Q: What chemical problem does this site pose for a binder?

A: The target, a glyoxalase-related protein domain-containing protein from Alphaproteobacteria, offers a patch of strands and loops where charged arginines lie among hydrophobic side chains and small polar ones. A minibinder has to cover the greasy parts without leaving buried polar groups unpartnered. Every structure and outcome here is a computed prediction, with no laboratory measurement behind it.

Q: These are the sequences.

Target: MQTNSALPSVAQLKAEARLLRKHSAAKGQPIPHSTALERIAHYYGFRDWNTLHARASNAPELQVGMRVEGRYLGQPFTGYVHGLAACGSNGHRRITLQFDTPVDVVQFDSFSSWRHRVSAVINADDRSPQKTSNGLPHLTVSPQA

Starting binder: GSPENIARALALMRERDALERELQRLQRQVEAANRAEDADPGSERISQRVLRLQAQHHETADRINAINAELMAIAAQ

A model of the two together, with the target as the first chain:
Amino acid sequence: MQTNSALPSVAQLKAEARLLRKHSAAKGQPIPHSTALERIAHYYGFRDWNTLHARASNAPELQVGMRVEGRYLGQPFTGYVHGLAACGSNGHRRITLQFDTPVDVVQFDSFSSWRHRVSAVINADDRSPQKTSNGLPHLTVSPQA
Amino acid sequence: GSPENIARALALMRERDALERELQRLQRQVEAANRAEDADPGSERISQRVLRLQAQHHETADRINAINAELMAIAAQ
Repeated sequence: MQTNSALPSVAQLKAEARLLRKHSAAKGQPIPHSTALERIAHYYGFRDWNTLHARASNAPELQVGMRVEGRYLGQPFTGYVHGLAACGSNGHRRITLQFDTPVDVVQFDSFSSWRHRVSAVINADDRSPQKTSNGLPHLTVSPQA
Repeated sequence: GSPENIARALALMRERDALERELQRLQRQVEAANRAEDADPGSERISQRVLRLQAQHHETADRINAINAELMAIAAQ
């Protein structure tokens, strides 16, 4: 059983859906906005968008010391915000996360890259600007309930 | 599979080997930069170095994972 009360903001989730649409269209497979939202809901482990939206609508803002969860290079994590500082004037912030359990960002067993701590720039929607080949962010972070 | 799939897989494996070596180098640099930041938490120069190295490490790890996913797809044909 998974508790999902700590999720990316609604604005972040909608932005991820827009990016998914853009990448799908670039691949010659355009999808409606509603389809992209449903796919984002499935990515986060929910049956549908309405369920994810309801859970995400009351997520508190990130702050230092807060328990958080998310995905880092596709791997789920839990941990806490070790540092959070404004970065420029555009709503971006530098975040430092300390993971509860090390995250192995490489699945190949000859070399492990276990990360206990990561730093990244996140936008106002609590996601990194860097994206996977599917157009989803390398880092997403949200309060853990 | 096809000769094209075999040639593609070999090229991906060579690229992955090079990226794994680069990832090990970046891991050491990130760890050193994290220690430097802990010793001087107010330094903007050190903080920017941490972010730059983290970005390089992120991109390298993401490419390795994408190669592994493609190799699995080729093997499933």

The first mutant swaps E to Y at position 20, in the binder's first helix, and S to Q at position 47, in its second. What happens?

A: Predicted binding is stronger, and this becomes the working design. The start has no reliable placement on the target. Now Y20 rests against target F111 and S112, hydrogen bonding to the S112 backbone, while Q47 lies against target R94. Aromatic rings pair well, but either swap could be responsible.

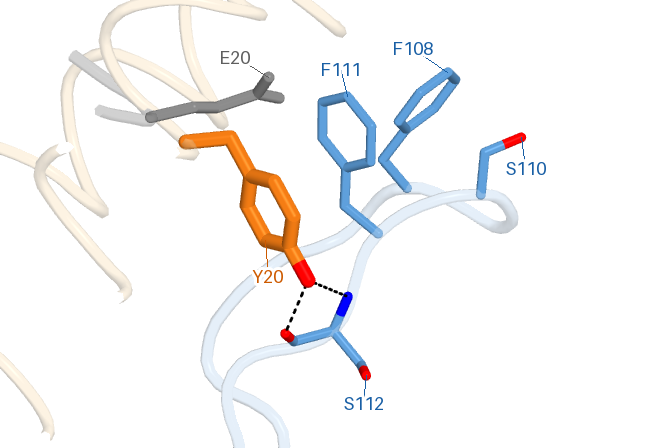
E to Y at position 20 near target F111 and S112, with the old side chain gray, the new one orange and target residues blue. Dashes in these pictures mark polar contacts in a single prediction; some don't hold up in repeat predictions, and the text doesn't count them.

Q: What about N to S at position 34 with D to F at position 38, both in helix 1?

A: The pair makes predicted binding far weaker and is dropped. N34 lies against target R117, and D38 forms a salt bridge with it. Shortening one and removing the other's charge plausibly undoes that arrangement, and the mutant finds no dependable position.

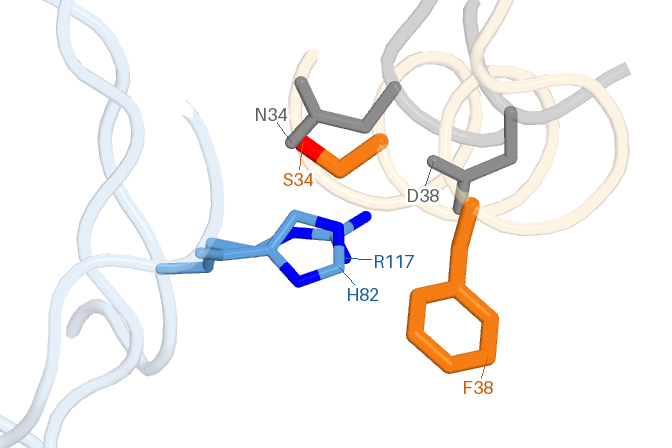
N to S at position 34 and D to F at position 38, with target H82 and R117.

Q: And L to E at position 23 with Q to R at position 24, in the same helix?

A: Stronger binding is predicted, so both stay. L23 only touches target S113, whereas E23 hydrogen bonds to it and also reaches target F111. R24 meets F111 too, where Q24 has no lasting partner. These gains may outweigh the loss of binder Q27's contacts with target S113 and R115, and binder Q54's packing against target S119.

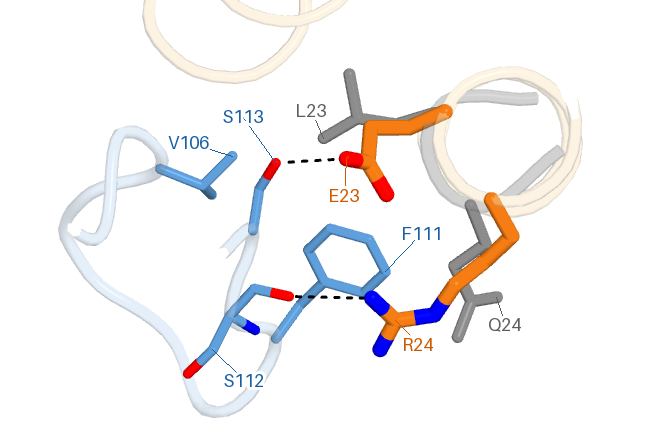
L to E at position 23 and Q to R at position 24, near target F111 and S113.

Q: Next comes E to I at position 23 with N to G at position 34.

A: Predicted binding weakens, and neither is kept. I23 still touches target F111 but loses S113, while G34 has no side chain to offer target R117. Binder H58 also loses target L73 and H138. New contacts elsewhere apparently fail to compensate.

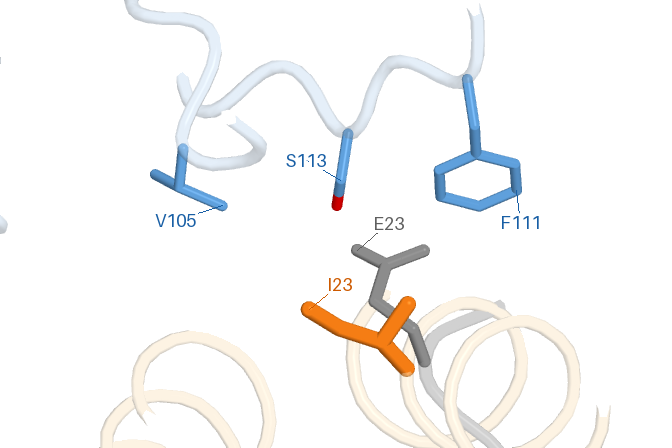
E to I at position 23, with target V105, F111 and S113.

Q: What does A to S at position 66, in helix 2, do?

A: Predicted binding is essentially unchanged, so A66 remains. Both side chains merely graze target S133, and the added hydroxyl finds no steady hydrogen bond.

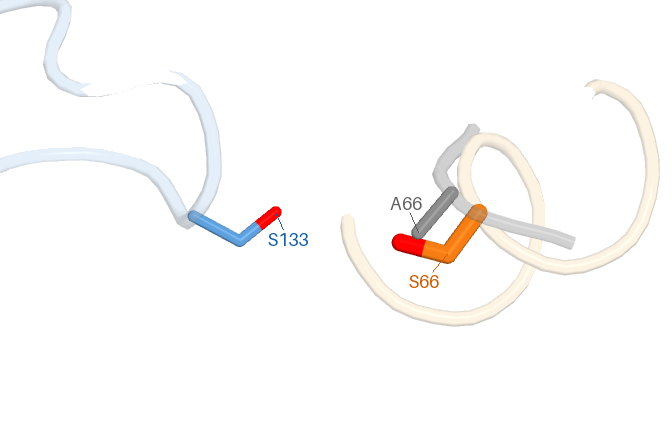
A to S at position 66 beside target S133.

Q: Suppose helix 1 takes E to D at position 37 and D to E at position 38.

A: Binding is predicted to be much weaker, and the working design stands. E37 forms salt bridges with target R94 and R117, and D38 with R117. The mutant keeps both charges yet has no settled placement, suggesting that side-chain length matters at one or both positions.

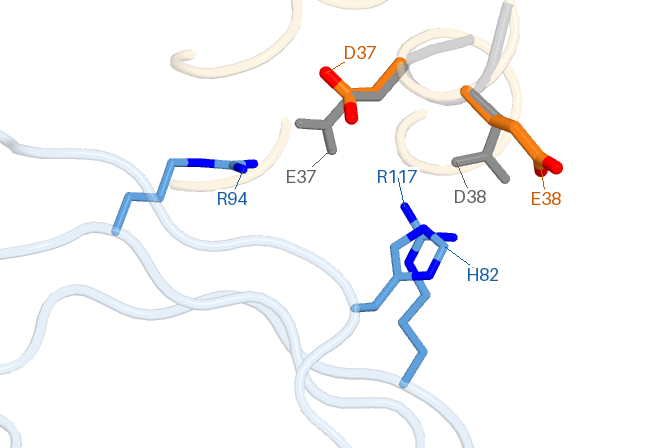
E to D at position 37 and D to E at position 38, laid onto the earlier pose with target R94 and R117.

Q: How about V to I at position 30 and E to S at position 37, again in helix 1?

A: Predicted binding falls sharply, so both are discarded. V30 only brushes target R115, while E37 holds target R94 and R117. Serine lacks the reach and charge for that job, which may explain why no convincing complex forms, although I30 could contribute.

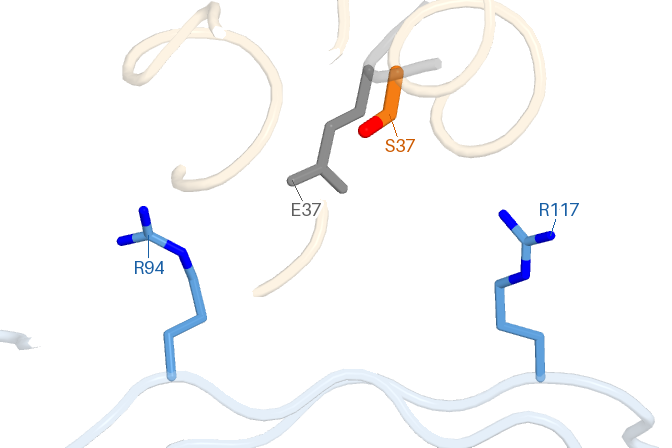
E to S at position 37, with target R94 and R117.

Q: What follows from D to Q at position 62, in helix 2?

A: This single swap leaves predicted binding far weaker and is rejected. D62 nestles against target T132 and S133, hydrogen bonding to the serine's side chain and backbone. Longer, neutral glutamine probably cannot reproduce that fit, and the binder's placement becomes uncertain.

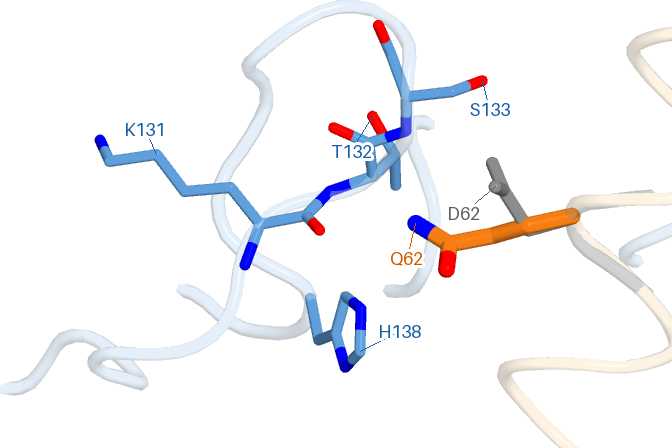
D to Q at position 62, laid onto the earlier pose with target T132 and S133.

Q: And Q to L at position 27, in helix 1, with V to Y at position 50, in helix 2?

A: Much weaker binding is predicted, and the pair is set aside. Q27 hydrogen bonds to the backbone of target W114, and V50 skims target R94 and S119. The mutant docks differently, with L27 against target N4 and G65 and Y50 hydrogen bonded to target H82. The added bulk may not fit the earlier arrangement.

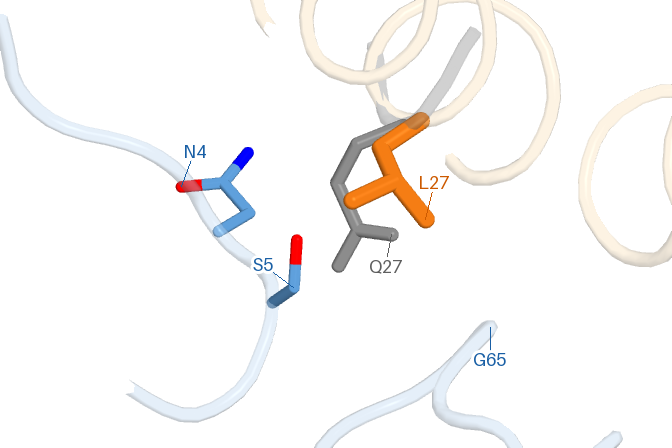
Q to L at position 27 near target N4 and G65, with the old binder laid onto the new pose.

Q: What about E to S at position 23 alone?

A: Predicted binding is far weaker, so E23 stays. Serine keeps the contact with target F111 and the hydrogen bond to target S113, but no longer packs against S113. Binder R16 and Y20 lose target D109, and binder L51 loses target A120. A side chain this short may seat the helix less well.

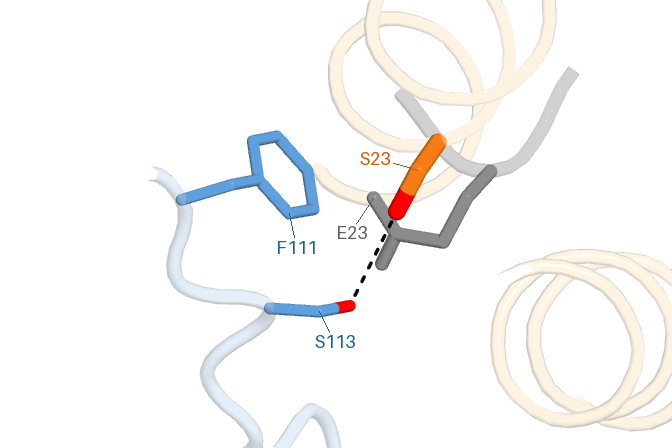
E to S at position 23, with target F111 and S113.

Q: Now take E to I at position 23 with E to I at position 59, in helix 2.

A: Together they greatly weaken predicted binding and are not retained. E23's contacts with target F111 and S113 vanish along with any reliable placement. E59 has no regular target partner, so the contacts do not explain why this fares worse than the earlier I23 mutant.

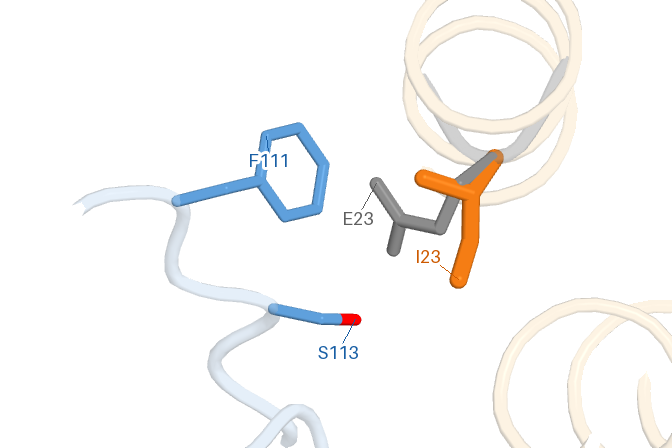
E to I at position 23, laid onto the earlier pose with target F111 and S113.

Q: What does L to R at position 10, early in helix 1, bring?

A: Predicted binding strengthens, and R10 joins the working design. Neither side chain consistently touches the target, and binder H58 loses its contacts with target H138. The interface offers no clear reason for the gain.

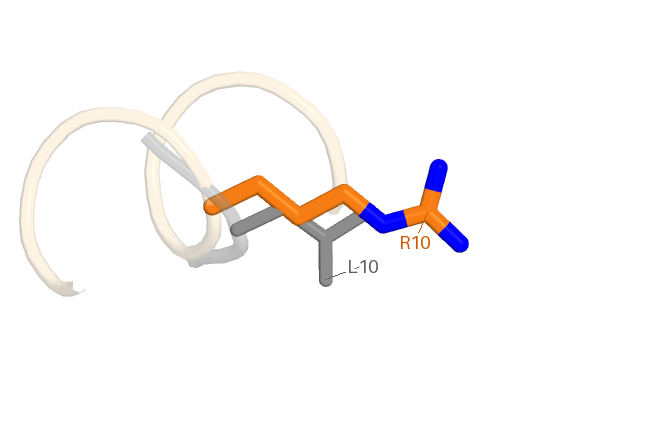
L to R at position 10, with no target residue close enough to draw.

Q: And E to A at position 37?

A: The prediction is for far weaker binding, so E37 is retained. Alanine touches target R94 but cannot form salt bridges with it or R117. The binder shifts, and its N34 and D38 lose target R117 too. This lone swap suggests that E37 helps position the helix.

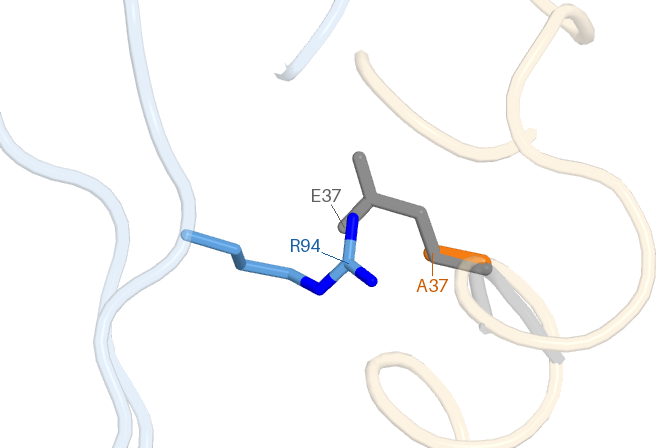
E to A at position 37 near target R94, with the old binder laid onto the new pose.

Q: What about Q to G at position 27?

A: Predicted binding is far stronger, and G27 is carried forward. The hydrogen bond to target W114's backbone goes, and glycine only grazes target R115. That arginine gives up a salt bridge with binder E23 and a hydrogen bond with binder H57, and pairs with binder E31. Removing the side chain may give it room, enough to offset glycine's usual cost in a helix.

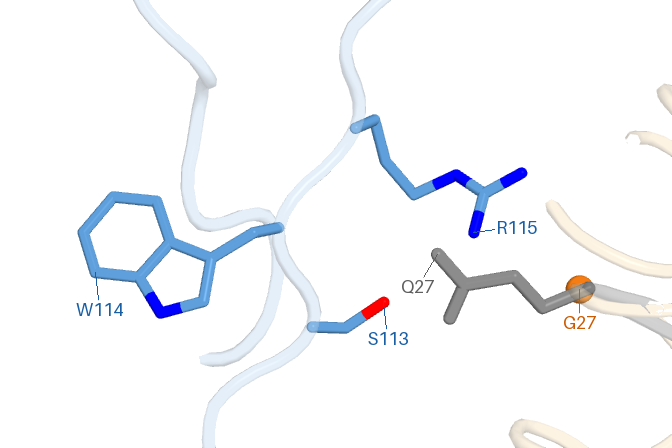
Q to G at position 27, with target S113, W114 and R115.

Q: How does A to S at position 66 fare in this working design?

A: Again predicted binding hardly changes, and the swap is left out. Serine, like alanine, makes only glancing contact with target S133.

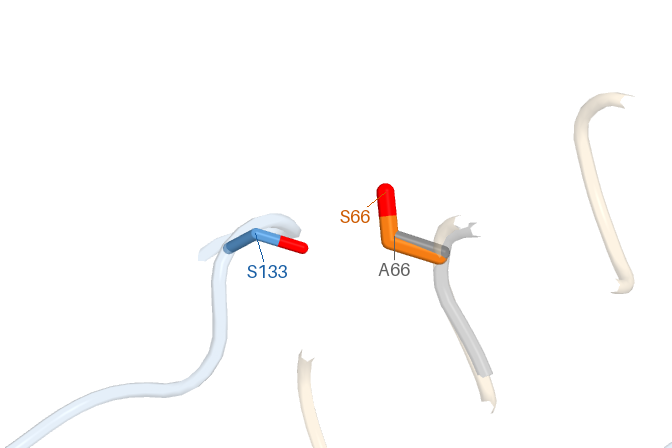
A to S at position 66, with target S133.

Q: The next mutant combines E to D at position 31, in helix 1, with A to L at position 55, H to A at position 58 and A to S at position 66, in helix 2.

A: Binding is predicted to be stronger, and all four are adopted. D31 preserves the salt bridge with target R115. L55 reaches target Q130, where alanine has no steady contact. A58 gives up histidine's hydrogen bond and packing with target Y72 but still touches L73, and S66 now hydrogen bonds to target S133. No one swap can be credited.

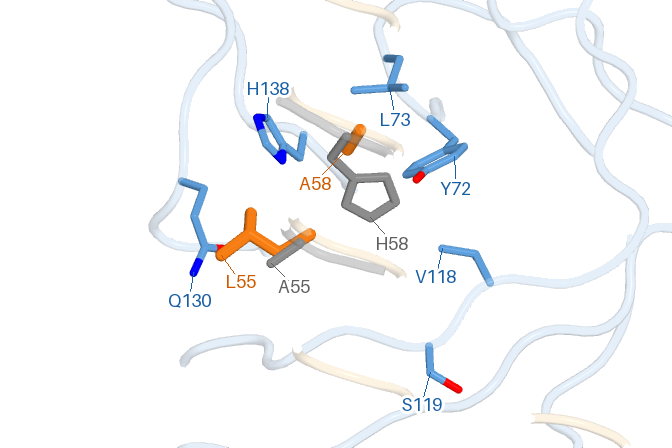
A to L at position 55 and H to A at position 58, near target Y72, L73 and Q130.

Q: And E to L at position 23?

A: Predicted binding stays about level, and E23 remains. Leucine lies against target S113 but loses the hydrogen bond and the contact with target F111. In this background, then, the charge appears dispensable.

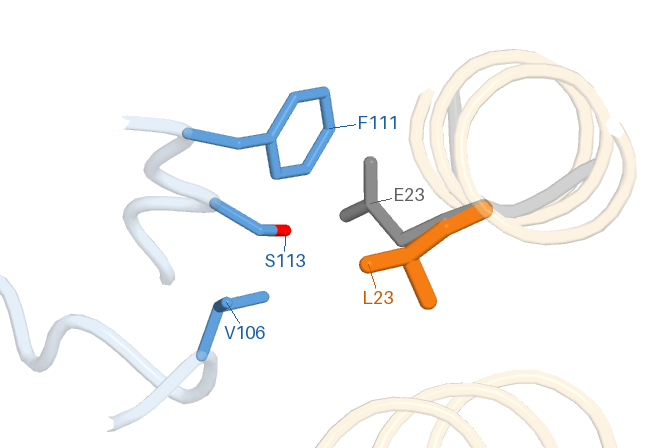
E to L at position 23, with target V106, F111 and S113.

Q: What of N to Q at position 34?

A: Predicted binding becomes much weaker, and the swap is dropped. N34 sits against target R117, whereas Q34 barely reaches target R115 and S119 in a differently docked binder. Even one extra methylene seems poorly accommodated.

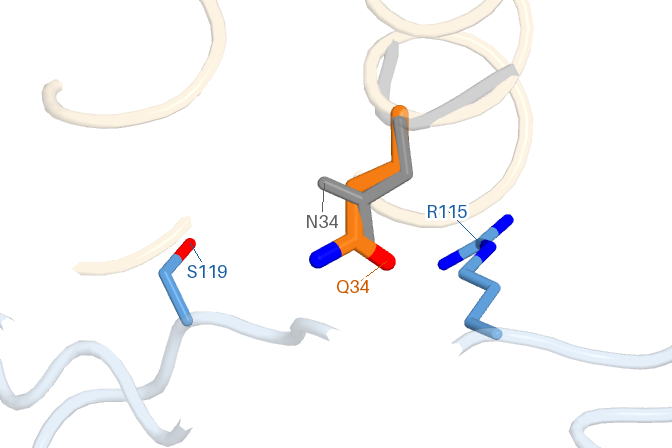
N to Q at position 34 near target R115 and S119, with the old binder laid onto the new pose.

Q: Which design is best overall?

A: The working design from the four-swap mutant, with a confidently modelled interface and far stronger predicted binding than the start.

Final binder: GSPENIARARALMRERDALYREERRLGRQVDAANRAEDADPGSERIQQRVLRLQLQHAETADRINSINAELMAIAAQ

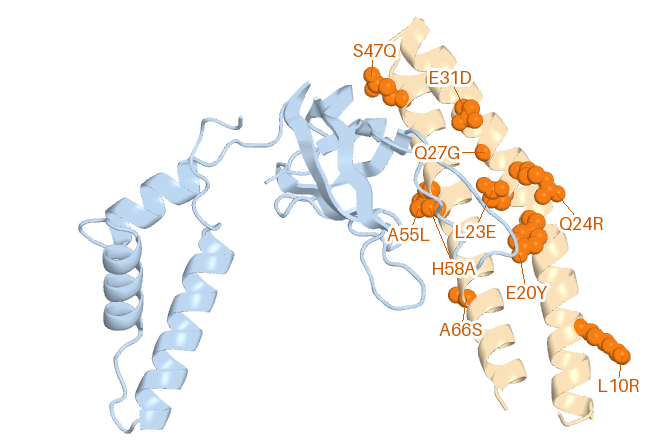
The final complex, with the target pale blue, the binder pale orange and side chains that differ from the start as orange spheres.

Q: What does this target want from a binder?

A: The predictions favor acids on helix 1 facing the target's arginines: E37 for R94 and R117, D38 for R117, and D31 for R115. They also favor asparagine at binder position 34 and glycine at 27. Binder Y20, E23 and R24 gather around target F111, though leucine can serve at 23 in the final design.

On helix 2, the favored anchor is D62, hydrogen bonded to target S133. Binder L51 covers the target strand from S119 to V121, binder Q54 and N65 hydrogen bond to target backbone, and binder I64 and M72 meet target V106 and F108, although none of these five is swapped.

The predictions argue against removing the acid at binder position 37, serine at 23, and glutamine at 34 or 62, where seemingly mild swaps unsettle the whole complex.